Target, a DUF4440 domain-containing protein from Micrococcales: MTDATAAAIAGELALLDPALRADRDTASRLIDPEFVEVGQGGRLWDHAAILHEFGSASSMPHVMVSEMDARRLADHLVLVTYVSTIENRSVRRSSIWRDSDVGWRVMFHQGTRID

Starting antibody Fv, numbered sequentially along each chain: VH: QVQLPESGPRLVKPSETLSLTCSVSGESIDSFAYRWTWIRQHPGKGLEWIGNIYFYGRKYYSPSLKTRLTISIDTSKNQFYLRLNSATAADTAVYYCARAILAVTTDGKFGLTMDVWGQGTTVTVSS VL: DIVMTQSPLSLPVTPGEPASISCRSSQSLLNSNFYSSRDWYLQKPGQSPQLLIYLISERFSGVPDRFSGSGSGTYFTLKISRVEAEDVGVYYCMQSLQYYFTFGQGTKVEIK

The site is largely helical, and the heavy chain covers most of it. Heavy-chain Phe32, Phe55 and Tyr56 gather on a patch formed by the target's Leu20, Thr26, Arg29 and Leu30. Salt bridges flank them, from heavy-chain Asp30 to Arg29 and from heavy-chain Arg58 to Asp17. CDR-H3 lies against the target's Ala6, Ile9, Ala10 and Met68, while CDR-L1 reaches Leu13 and Ser66.

All structures and effects on binding here are computed, not measured. Each step is compared with the reference, the best design up to that point.

## Step 1: Heavy-chain Y34H/L102F/F110Y

Heavy-chain Y34H/L102F/F110Y gives a predicted loss. Leu102 sits against the target's Ala6, Ile9 and Ala10, whereas the bulkier Phe meets Ala10 and Leu13. Tyr110 adds a hydrogen bond to the target's Met68 backbone but gives up Ile9, and His34 loses a faint contact with Thr2.

Elsewhere, heavy-chain Tyr54 and Ala103 pick up the target's Ala14 and Met1, while Phe55 leaves Arg29. Uncovering hydrophobic Ile9 may be the cost, though no mutation is isolated.

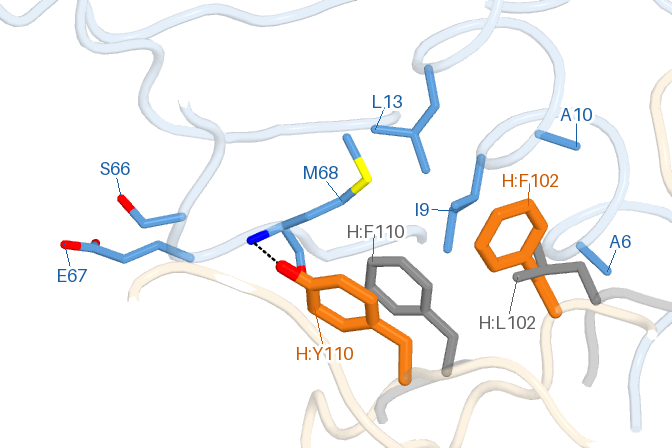
Heavy-chain L102F/F110Y near target Ile9, Leu13 and Met68, with old side chains gray, new ones orange and target residues blue. Throughout, dashed lines are the polar contacts of just the one model drawn; only those that persist from model to model count as bonds in the text.

## Step 2: Heavy-chain Y56M

Heavy-chain Y56M is computed to be strongly unfavorable. In CDR-H2, Tyr56 donates a hydrogen bond to the target's Asp17 and rests on Leu20 and Thr26. Met offers neither a donor nor a flat ring, which may be why the variant cannot be placed reliably on the target.

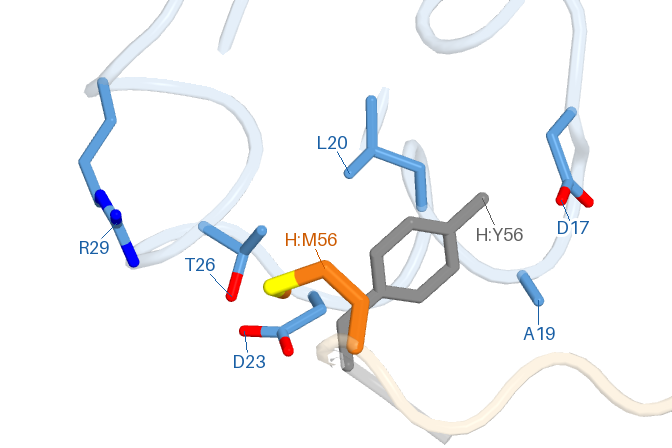
Heavy-chain Y56M, laid onto the reference pose, near target Asp17, Leu20 and Thr26.

## Step 3: Heavy-chain F32Y

Heavy-chain F32Y brings a large predicted loss. Phe32, in CDR-H1, nestles among the target's Leu20, Thr26, Arg29 and Leu30. Tyr adds only a hydroxyl, yet the modelled complex becomes uncertain. This mostly nonpolar spot probably lacks either room or a partner for that group.

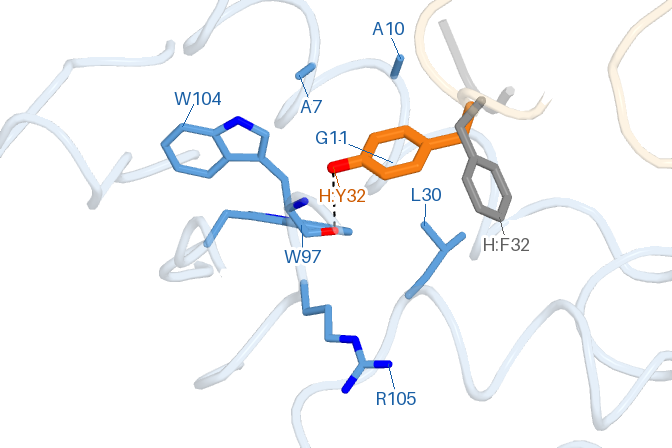
Heavy-chain F32Y with target Ala7, Ala10, Gly11 and Leu30.

## Step 4: Heavy-chain F32L/R58Y/F110Y

By the score, heavy-chain F32L/R58Y/F110Y is far inferior. Leu shrinks the side chain at 32, Tyr58 cannot form the salt bridge to the target's Asp17, and Tyr110 brings a hydroxyl to the contact with Ile9 and Met68. No dependable pose shows which matters most.

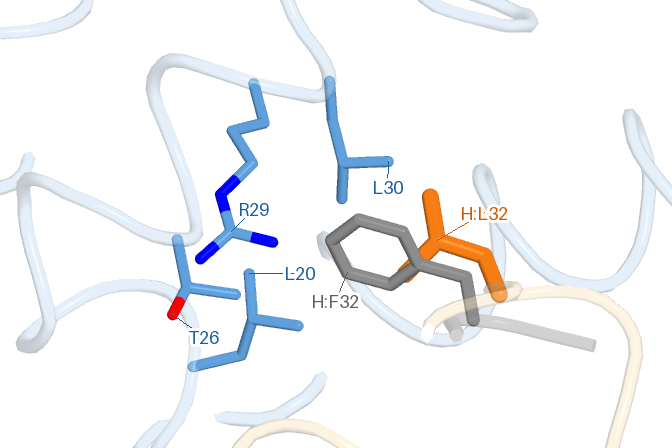
Heavy-chain F32L among target Leu20, Thr26, Arg29 and Leu30.

## Step 5: Heavy-chain F32Y/Y56K, light-chain N33S

Heavy-chain F32Y/Y56K with light-chain N33S is predicted to be very harmful, and its placement is unclear. Lys56 could in principle pair with the target's Asp17, but has no ring to cover Leu20. Ser33 shortens the side chain beside the target's Ser66. Since F32Y does comparable damage alone, little can be learned about the other two.

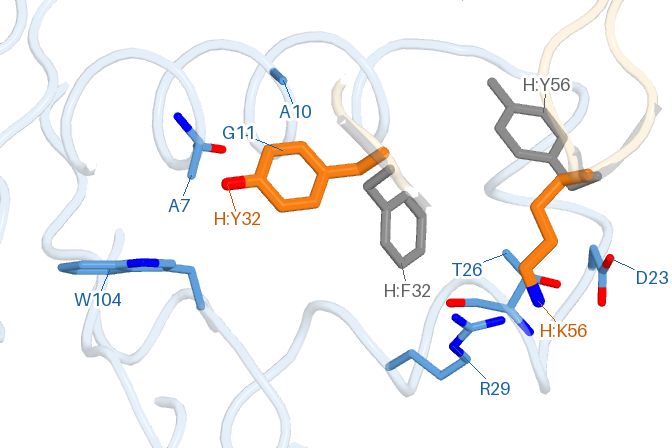
Heavy-chain F32Y/Y56K, laid onto the reference pose, near target Ala10, Asp23, Thr26 and Arg29.

## Step 6: Heavy-chain F32L/F55M, light-chain Y99S

A large predicted loss follows heavy-chain F32L/F55M plus light-chain Y99S. Both heavy-chain rings lie against the target's Thr26 and Arg29, while light-chain Tyr99 only grazes Leu13. No convincing pose emerges. Leu and Met remain hydrophobic, so ring shape may matter, though the three changes cannot be separated.

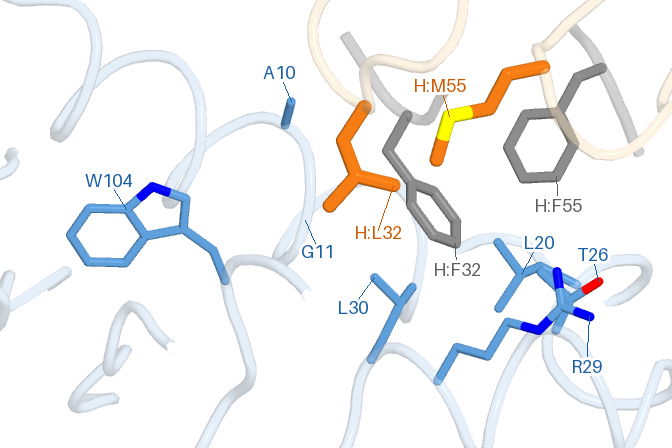
Heavy-chain F32L/F55M near target Leu20, Thr26, Arg29 and Leu30.

## Step 7: Heavy-chain F55R

Heavy-chain F55R is computed to be highly unfavorable. Phe55 lies along the target's Thr26 and Arg29, and aromatic faces pair well with arginine. The mutation removes that face and sets one positive charge beside another, a plausible reason the model finds no trustworthy arrangement.

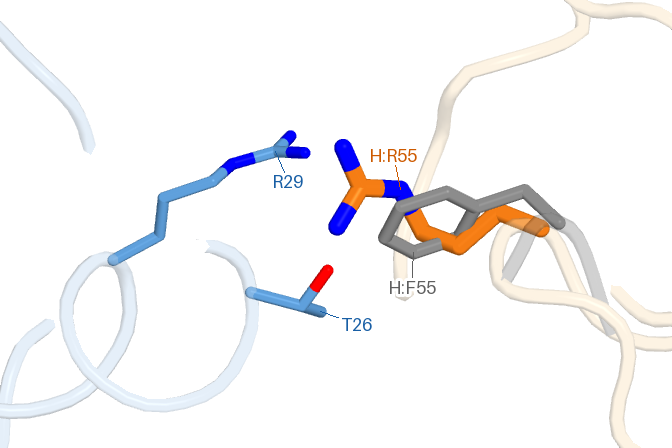
Heavy-chain F55R, laid onto the reference pose, beside target Thr26 and Arg29.

## Step 8: Light-chain F34S

Light-chain F34S is predicted to be harmless, with no real gain. Phe34 only brushes the target's Met64, and Ser brushes Val65 instead. This CDR-L1 ring apparently contributes little here, and the reference stays unchanged.

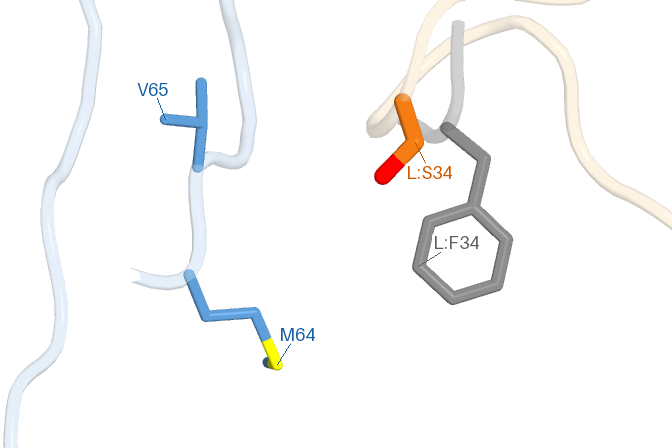
Light-chain F34S beside target Met64 and Val65.

## Step 9: Heavy-chain Y34F/F55I/R58V/L102F

Heavy-chain Y34F/F55I/R58V/L102F is much inferior by the score. It removes the ring beside the target's Arg29 and the charge facing Asp17, enlarges the residue over Ile9, and drops a hydroxyl near Thr2. The pose is too doubtful to apportion blame.

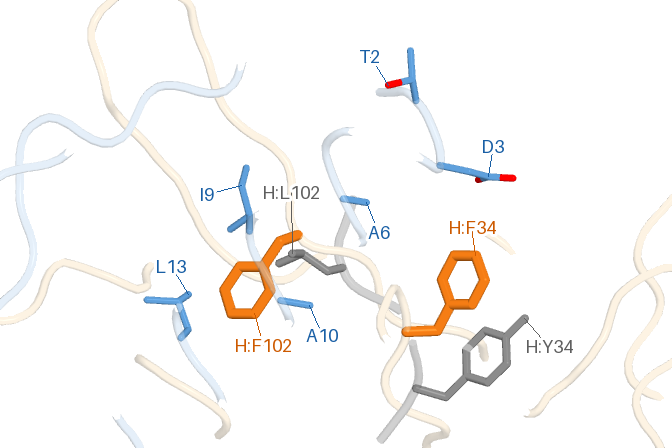
Heavy-chain Y34F/L102F near target Thr2, Ala6, Ile9 and Leu13.

## Step 10: Heavy-chain D30W/F55W/R58K/V104N

For heavy-chain D30W/F55W/R58K/V104N, the predicted loss is severe, with no reliable pose. Trp30 cannot form the salt bridge to the target's Arg29, and Asn104 puts a polar amide where Val meets Ala6 and Ile9. Trp55 stays aromatic and Lys58 stays positive, but either could be tolerated or harmful in this company.

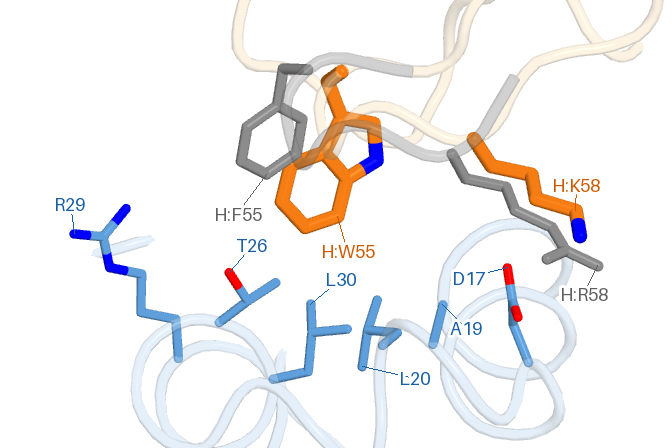
Heavy-chain F55W/R58K near target Asp17, Thr26 and Arg29.

## Step 11: Heavy-chain Y56W

Heavy-chain Y56W yields a predicted gain. Like Tyr, Trp hydrogen-bonds to the target's Asp17 and covers Leu20, but it trades Thr26 for Ala14 and Ala19. Heavy-chain Asp30 also gains a backbone hydrogen bond to the target's Arg29.

Taken with Met and Lys, this suggests that position 56 suits a ring carrying a donor, and the broader indole reaches more nonpolar surface. This design becomes the reference.

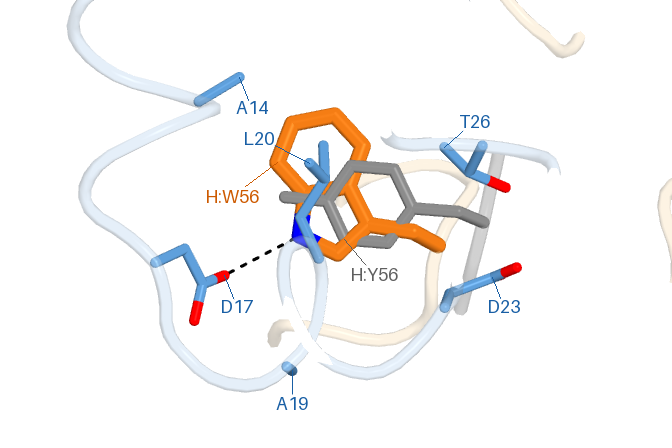
Heavy-chain Y56W with target Ala14, Asp17, Ala19 and Leu20.

## Step 12: Light-chain N33S

Light-chain N33S leaves predicted binding about the same. Asn and Ser are both small and polar, and both rest against the target's Ser66, so the amide seems dispensable. The reference keeps Asn for this round.

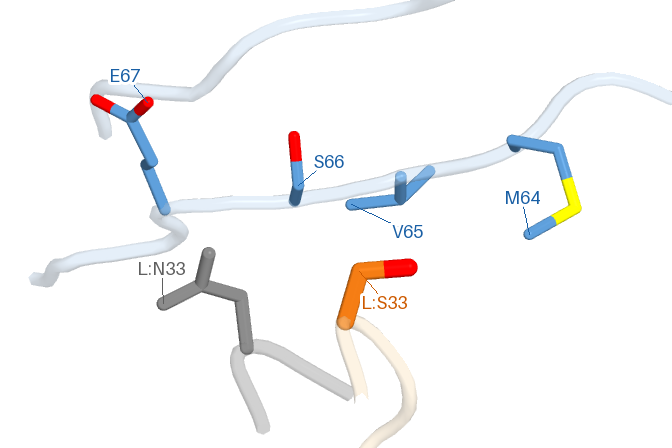
Light-chain N33S beside target Val65 and Ser66.

## Step 13: Heavy-chain G108S, light-chain S32P/N33S/S37G

Heavy-chain G108S together with light-chain S32P/N33S/S37G is computed to be favorable. Gly108 in CDR-H3 has no lasting contact, whereas Ser rests against the target's Asp69 and hydrogen-bonds to it.

In the light chain, positions 32 and 37 make no persistent contact before or after, Ser33 leaves the target's Ser66 to skim Val65, and Phe34 now meets Leu13. The new hydrogen bond is a tempting explanation, but Pro and Gly could also reshape CDR-L1. All four mutations enter the reference.

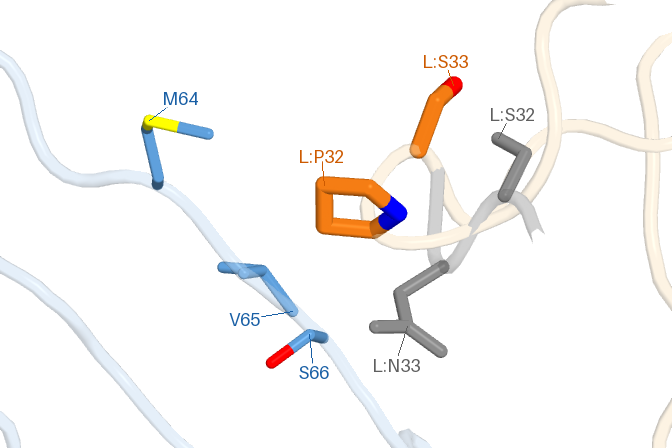
Light-chain S32P/N33S near target Met64, Val65 and Ser66, with the old binder laid onto the new pose.

## Step 14: Heavy-chain A33V/R35Q, light-chain S36T

Heavy-chain A33V/R35Q with light-chain S36T is predicted to be helpful. Heavy-chain Ala33 just reaches the target's Ala10, while the larger Val settles against both Ala10 and Thr2, plausibly filling a small gap. The other two positions hold no regular target contact in either form, though indirect effects remain possible. All three mutations are kept.

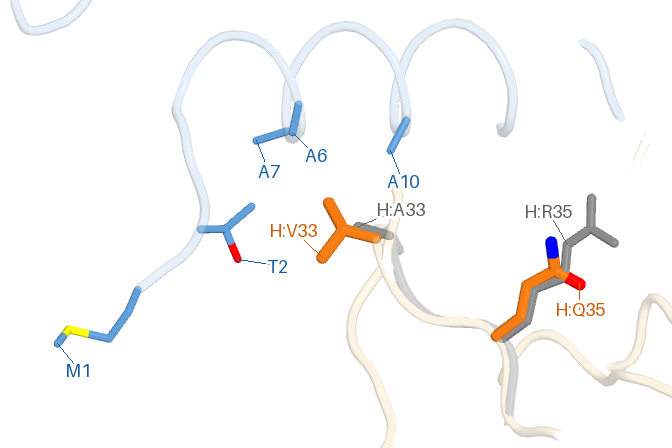
Heavy-chain A33V/R35Q near target Thr2, Ala6 and Ala10.

## What the target wants

The best design carries heavy-chain A33V/R35Q/Y56W/G108S and light-chain S32P/N33S/S36T/S37G. It is far superior to the start by the score, and its interface is modelled with confidence.

Final sequence: VH: QVQLPESGPRLVKPSETLSLTCSVSGESIDSFVYQWTWIRQHPGKGLEWIGNIYFWGRKYYSPSLKTRLTISIDTSKNQFYLRLNSATAADTAVYYCARAILAVTTDSKFGLTMDVWGQGTTVTVSS VL: DIVMTQSPLSLPVTPGEPASISCRSSQSLLNPSFYTGRDWYLQKPGQSPQLLIYLISERFSGVPDRFSGSGSGTYFTLKISRVEAEDVGVYYCMQSLQYYFTFGQGTKVEIK

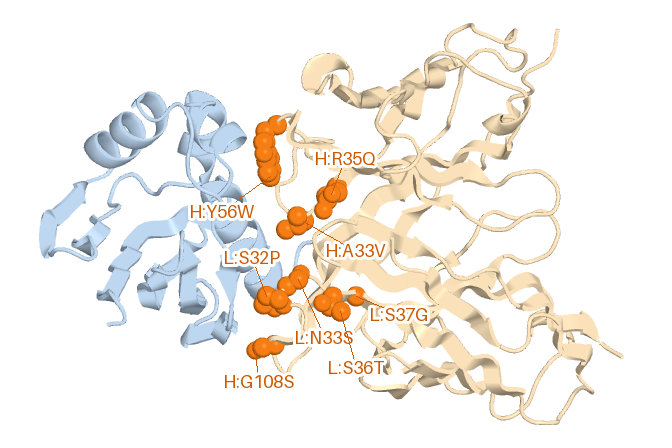
The final complex, with the target pale blue, the binder pale orange and the changed side chains as orange spheres.

The predictions favor an aromatic cluster on the heavy chain: Phe32 against the target's Leu20 and Leu30, Phe55 along Thr26 and Arg29, and Trp56 covering Ala14, Ala19 and Leu20 while donating to Asp17. They also favor keeping heavy-chain Asp30 and Arg58 opposite Arg29 and Asp17, although these are only changed alongside other residues.

The target's first helix appears to suit nonpolar partners, namely heavy-chain Val33, Leu102, Val104 and Phe110, with Ile9 kept covered. A small donor at heavy-chain 108 can reach Asp69. That evidence also comes from combined mutations. Light-chain Tyr35 stays on Leu13, while light-chain 33 and 34 each tolerate Ser.

The clearest things to avoid, by these predictions, are a hydroxyl on the heavy-chain ring at 32, Arg at 55 facing the target's Arg29, and a flexible side chain without a donor at 56.